# Tuning a minibinder for a DUF2249 protein

The target was a DUF2249 domain-containing protein from Aquisalimonas.

Target sequence: MAHTVPKSALEHQYTAVLDLRVHDPRERLPLLELTLGALTPGEDLLLVTDAEPERLRGHIHERYAGVYTWEQLESGPVLWRARLLRLSPDNPA

Starting binder sequence: MIYINVFVDKKGNVHKVVGMTEDGRPISQEEALRYLEKKGLNYTVRKDVPKNPRYPVHSVVIPEELQ

Modelled complex:
Amino acid sequence: MAHTVPKSALEHQYTAVLDLRVHDPRERLPLLELTLGALTPGEDLLLVTDAEPERLRGHIHERYAGVYTWEQLESGPVLWRARLLRLSPDNPA
Amino acid sequence: MIYINVFVDKKGNVHKVVGMTEDGRPISQEEALRYLEKKGLNYTVRKDVPKNPRYPVHSVVIPEELQ
Repeated sequence: MAHTVPKSALEHQYTAVLDLRVHDPRERLPLLELTLGALTPGEDLLLVTDAEPERLRGHIHERYAGVYTWEQLESGPVLWRARLLRLSPDNPA
Repeated sequence: MIYINVFVDKKGNVHKVVGMTEDGRPISQEEALRYLEKKGLNYTVRKDVPKNPRYPVHSVVIPEELQ
């Protein structure tokens, strides 16, 4: 009930959408990092996965602390969606 | 492996192409386009696309046999 994604989050216009469901698990972190590296400050990404993205989230938190935020929008059991925002240097976390 | 992301708007216009090797070395847009061509994917990058169009990323993984 409280885990349903709000309709407004589904209608938000993200800078990019990366759907990892079609990619081998080994490829997912490199593709995520490549996509994040292409964002400029203030831009965001909708990340779509078919499993809990704990390892991806942990890597981004550990390696890119203060560069991106991670907002989990939907947490399964079928579909996981997260918004990743490239922080502006003028507004660090 | 070589990883390539193609930023494509809903009309099919390509805004940019980014790539990197498996060890994290960046690949130029021109080199990435050549790898995509070897895989049968020919994209023309449009610089006149508005900066704010929202679009999905089309991800391509290039195996060693195509490198």

All structures and binding effects described here were computed, and none was measured.

## 1. Y3W + R54S

Making Y3W + R54S in the binder was predicted to destabilize the complex severely. Y3, on the binder's first strand, had rested against target helix residues E27, P30 and L31, while binder loop residue R54 hydrogen-bonded to the backbone of target Q13. The mutant could not be placed reliably. Tryptophan's bulk, the loss of arginine or both may have been responsible.

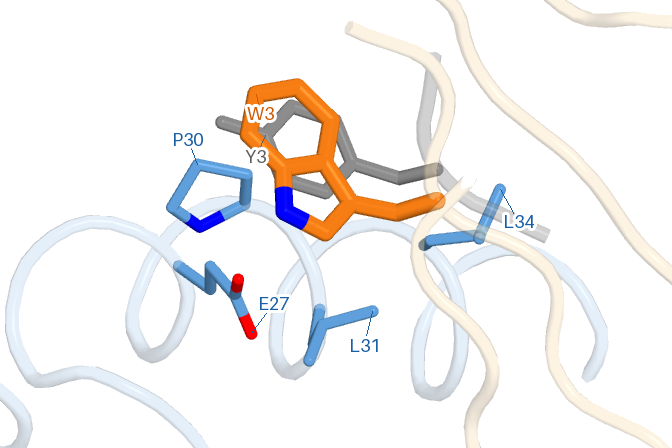
Y3W beside target E27, P30, L31 and L34, with the old side chain gray, the new one orange and target residues blue. Throughout, dashed lines are the polar contacts of just the one model drawn; the description keeps to bonds found in a majority of the models.

## 2. N5H

N5H was expected to hurt badly. On the binder's first strand, N5 had touched target L34 and hydrogen-bonded to target T35 and the L31 backbone. With histidine, no dependable binding mode emerged. Its ring may have been too large for a site so close to the helix.

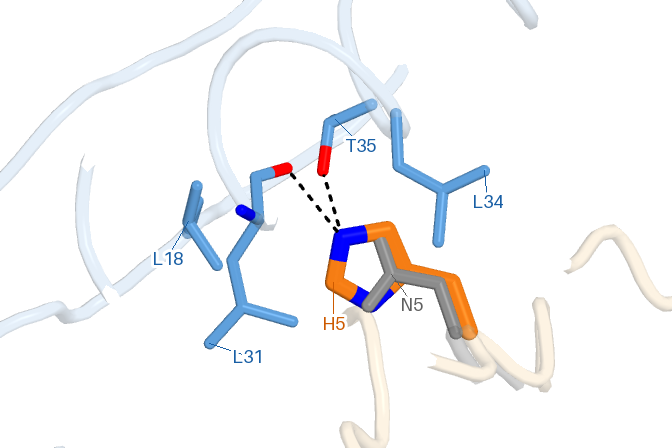
N5H near target L18, L31, L34 and T35.

## 3. Y3M

With Y3M, the modelled interface deteriorated sharply, and the binder's position became uncertain. Flexible methionine apparently could not replace the tyrosine ring against target E27, P30 and L31, suggesting that hydrophobicity alone was not enough.

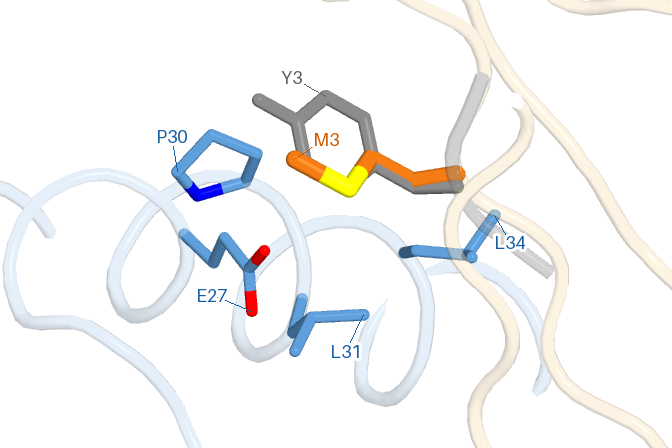
Y3M alongside target E27, P30, L31 and L34.

## 4. V57Y

V57Y was predicted to destabilize the complex greatly. V57, on the binder's third strand, had paired backbone to backbone with target V17 and nestled against target V17 and L18. The mutant had no convincing placement. Valine suits strands, and the much larger tyrosine may have kept the backbones apart.

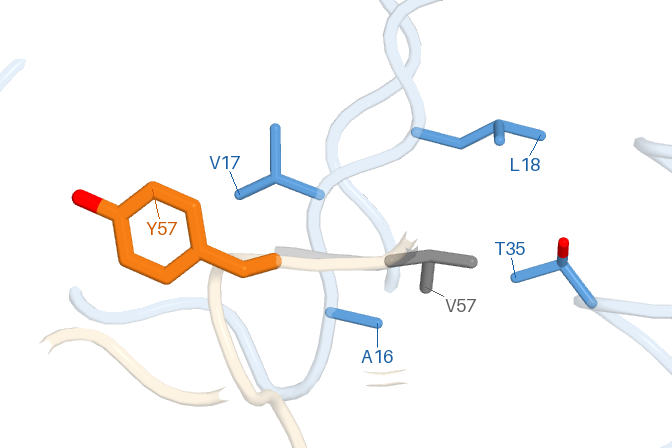
V57Y laid onto the earlier pose, near target A16, V17, L18 and T35.

## 5. K51Y + V57I

Together, K51Y + V57I were expected to hurt a great deal. Binder K51 lay in a loop without lasting target contact, whereas V57 belonged to the strand pairing. The model no longer settled on a bound arrangement. Even isoleucine's extra methyl group might have crowded the pairing, though its effect was not isolated.

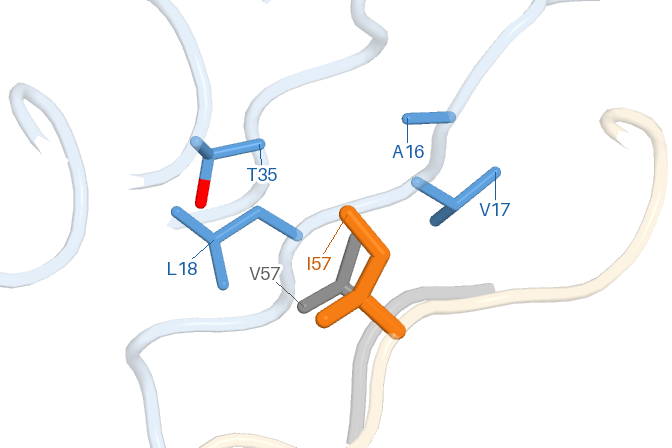
V57I among target A16, V17, L18 and T35.

## 6. R54T + Y55L

The modelled interface deteriorated with R54T + Y55L. Binder R54 had hydrogen-bonded to target Q13, and binder Y55 had paired with the backbone of target V17. The mutant sat differently, with neither new residue holding a contact. Leucine offers the same backbone groups as tyrosine, so the original side chains may have helped position this stretch.

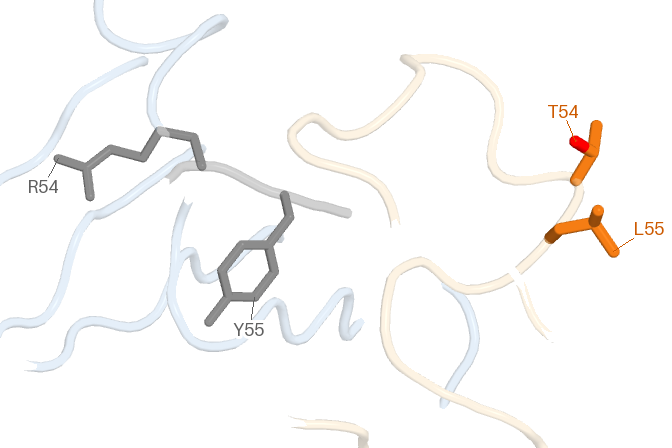
R54T + Y55L, with the old binder laid onto the new pose and no target residue near enough to draw.

## 7. K51P + V57I

K51P + V57I was predicted to destabilize the complex. It left the docking uncertain, including the packing that binder V57 had supplied against target V17 and L18. Both mutants carrying V57I had fared poorly, casting suspicion on isoleucine, but each also altered the binder's loop at position 51.

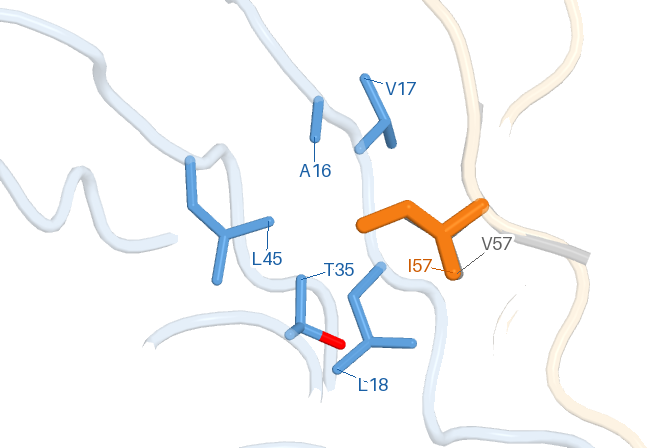
V57I overlaid on the earlier pose, with target A16, V17, L18, T35 and L45.

## 8. G19A

G19A was expected to help, and this mutant replaced the starting design as the running best. Position 19, on the binder's second strand, only grazed target L34 before and after, so its contacts did not explain the gain. Replacing flexible glycine may have steadied the strand.

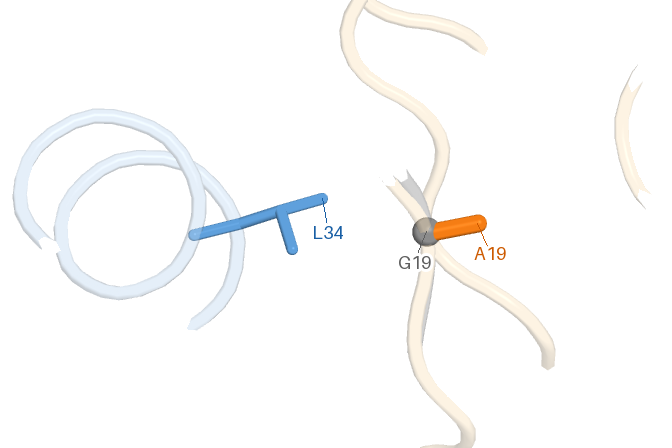
G19A next to target L34.

## 9. I4L + R54M

Adding I4L + R54M made the modelled interface deteriorate steeply. In the running best, binder I4 on the first strand only brushed target L34, while binder R54 paired with the backbone of target Y14 and leaned on target V17. The mutant yielded no trustworthy complex. Leucine's weaker preference for strands or the loss of arginine's polar tip could have contributed.

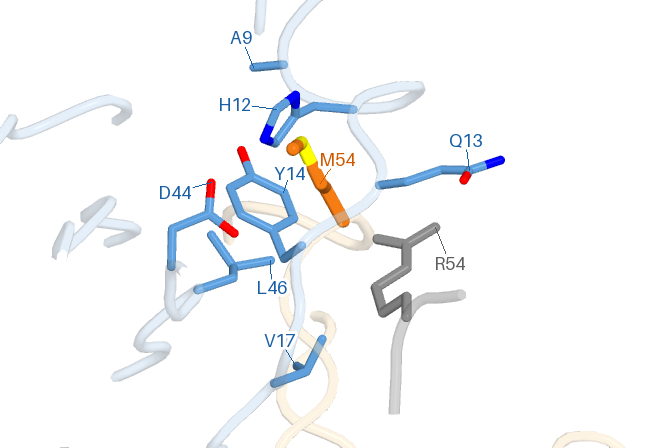
R54M laid onto the earlier pose, near target residues including Q13, Y14 and V17.

## 10. N5A + H15Y

N5A + H15Y was predicted to stabilize the complex, and both substitutions joined G19A in the running best. Binder A5 gave up asparagine's hydrogen bonds to target L31 and T35 but still touched target L34. On the binder's second strand, Y15 skimmed target T15, where histidine had made no consistent contact. Binder S59 also gained a hydrogen bond to target H23. A smaller residue at position 5 may have seated the helix better, although neither substitution was tested alone.

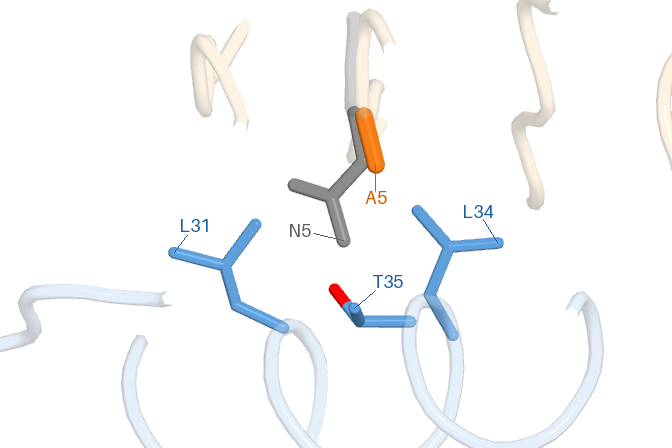
N5A facing target L31, L34 and T35.

## 11. A19R + Y55R

A19R + Y55R was expected to hurt severely. Binder A19 had lightly touched target L34, and binder Y55 by now only grazed target A16 and V17. The mutant could not be docked with confidence. Long, charged side chains plausibly suited these nonpolar neighbors poorly.

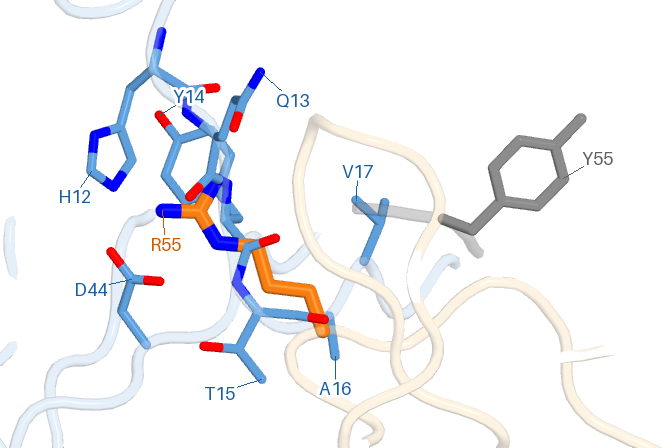
Y55R superimposed on the earlier pose, near target residues including T15, A16 and V17.

## 12. P56Y

With P56Y, the modelled interface improved, giving a new running best. Proline had scarcely reached target V17, whereas tyrosine lay against it. Next door, binder Y55 gained a backbone hydrogen bond with target T15 and packing against target T15 and A16. Proline lacks an amide hydrogen and constrains the backbone, so replacing it probably let the third strand pair more fully.

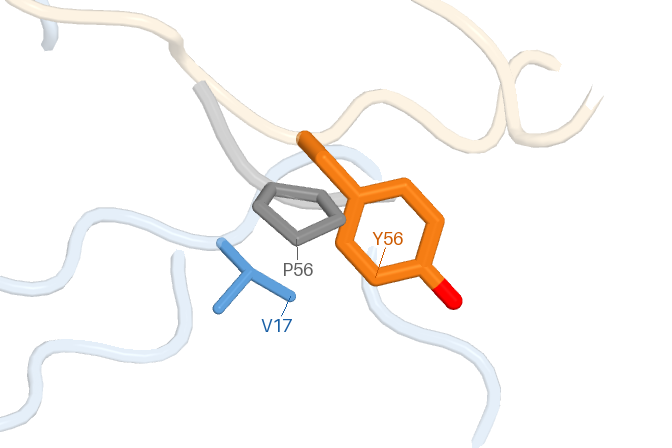
P56Y beside target V17.

## 13. Y3Q + Y56M

A large destabilization of the complex was predicted for Y3Q + Y56M. Binder Q3 touched target L34 in place of tyrosine's partners E27, P30 and L31. Binder M56 still met target V17, but the binder's V57 and V61 lost their packing against target V17 and L31, respectively. Polar glutamine may have been a poor match for the largely nonpolar helix face, though methionine could share the blame.

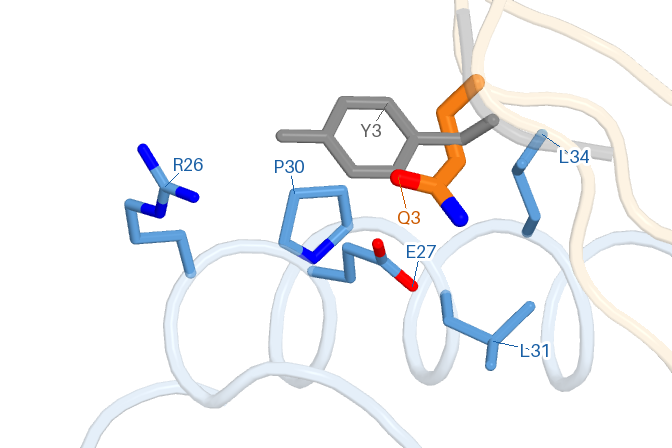
Y3Q near target R26, E27, P30, L31 and L34.

## 14. Y3V + V8I

Y3V + V8I was expected to help, and both entered the running best. Binder V3 kept tyrosine's contacts with target P30 and L31 and exchanged E27 for L34. Binder M1 now settled against target E27 and P30, while binder V61 lost touch with target L31. Position 8, also on the binder's first strand, made no sustained contact before or after. Compact, strand-favoring valine may have fitted where tryptophan, methionine and glutamine had not, but isoleucine could also have acted through the binder's fold.

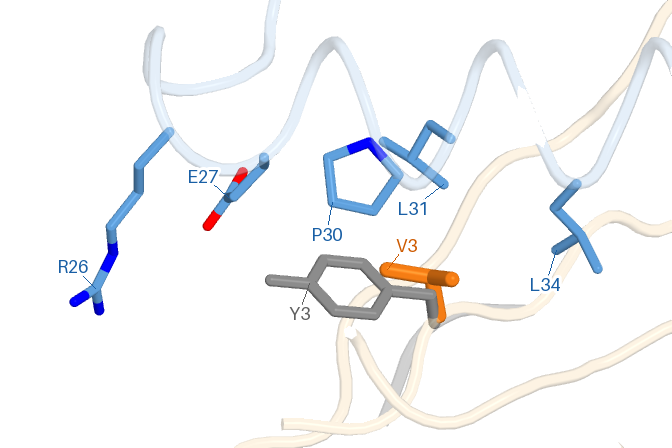
Y3V with target R26, E27, P30, L31 and L34.

## 15. A5I

The modelled interface deteriorated greatly with A5I. Isoleucine reached target L31 as well as alanine's partner L34, and binder R54 gained a hydrogen bond to the backbone of target Q13. However, binder F7 lost its packing against target T35. The extra bulk may have propped the sheet away from the helix, consistent with the result for N5H.

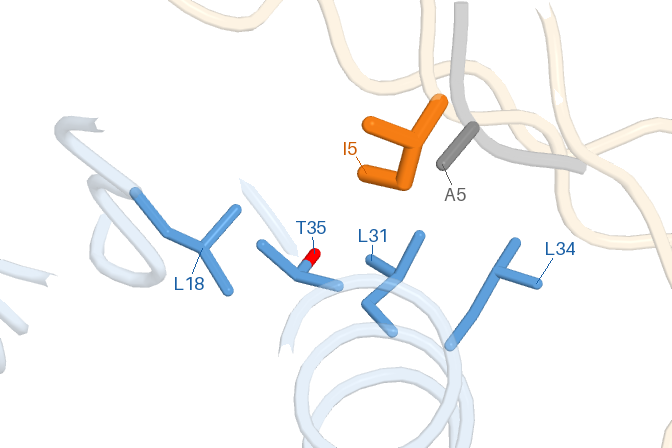
A5I among target L18, L31, L34 and T35.

## 16. V57A + S59K

V57A + S59K was predicted to destabilize the complex strongly. Binder V57 had covered target V17 and L18, while S59, along the same strand, hydrogen-bonded to target H23 and touched target L31. No reliable arrangement remained. Alanine may have left a gap, and lysine may have overfilled the serine's niche.

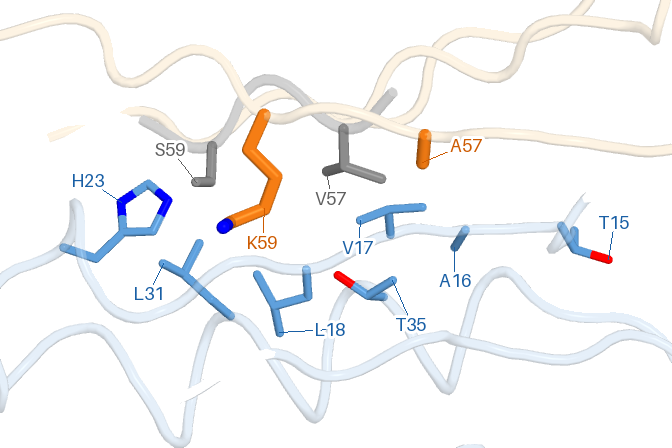
V57A + S59K near target residues including V17, L18, H23 and L31.

## 17. M20E + S59K

M20E + S59K was expected to hurt badly. M20, on the binder's second strand, had lain across target P30 and L34, and binder S59 against target H23 and L31. The mutant's placement was unresolved. Burying charge at either site could be costly, and S59K was never tested alone.

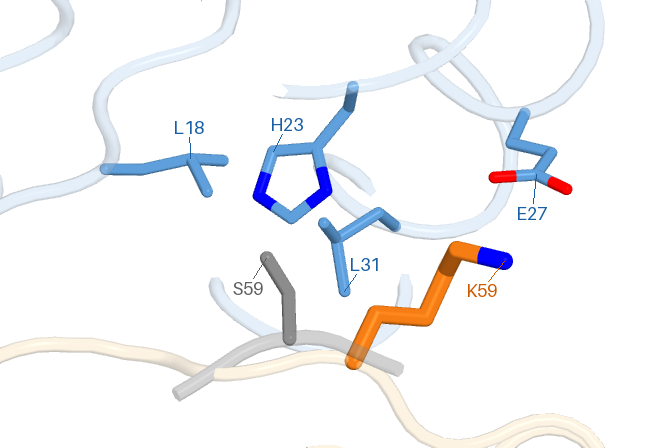
S59K beside target L18, H23, E27 and L31.

## The final design

Mutant 14 was the overall best, carrying Y3V + N5A + V8I + H15Y + G19A + P56Y. Its interface was confidently modelled and predicted to be far better than the starting one.

Final binder sequence: MIVIAVFIDKKGNVYKVVAMTEDGRPISQEEALRYLEKKGLNYTVRKDVPKNPRYYVHSVVIPEELQ

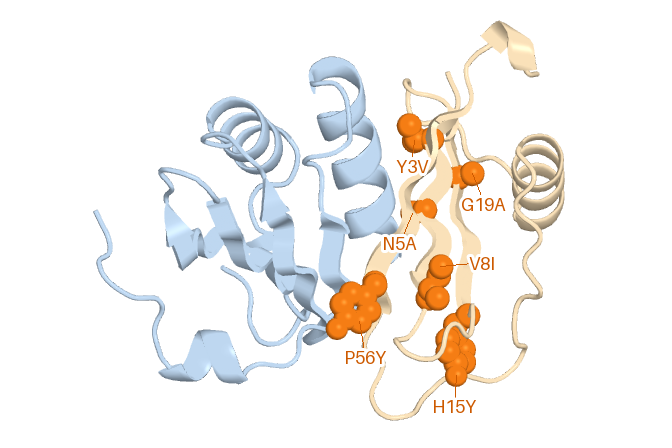
The final complex, with the target pale blue, the binder pale orange and side chains that differ from the start as orange spheres.

## What this target wants from a binder

The predictions favored a binder that covered the target's helix with nonpolar side chains while pairing with its strand around V17.

Against target P30, L31, L34, T35 and A38, the preferred binder surface combined compact V3 and small A5 with F7, V18 and M20. At its edges, binder M1 touched target E27 and P30, and binder K16 hydrogen-bonded to the backbone of target A38. Alanine was preferred to glycine at binder position 19.

Along target T15 to L18, the favored design used the backbones of Y55 and V57 for hydrogen bonding, with tyrosines at 55 and 56 and valine at 57 for packing. Farther along the binder, small, polar S59 hydrogen-bonded to target H23, and V61 met target E27.

The predictions argued against bulk at binder position 5, methionine at 3, proline at 56 and tyrosine at 57. Less certainly, because the substitutions came in pairs, they disfavored tryptophan or glutamine at 3, isoleucine or alanine at 57, replacing R54, and adding charge at 19, 20, 55 or 59.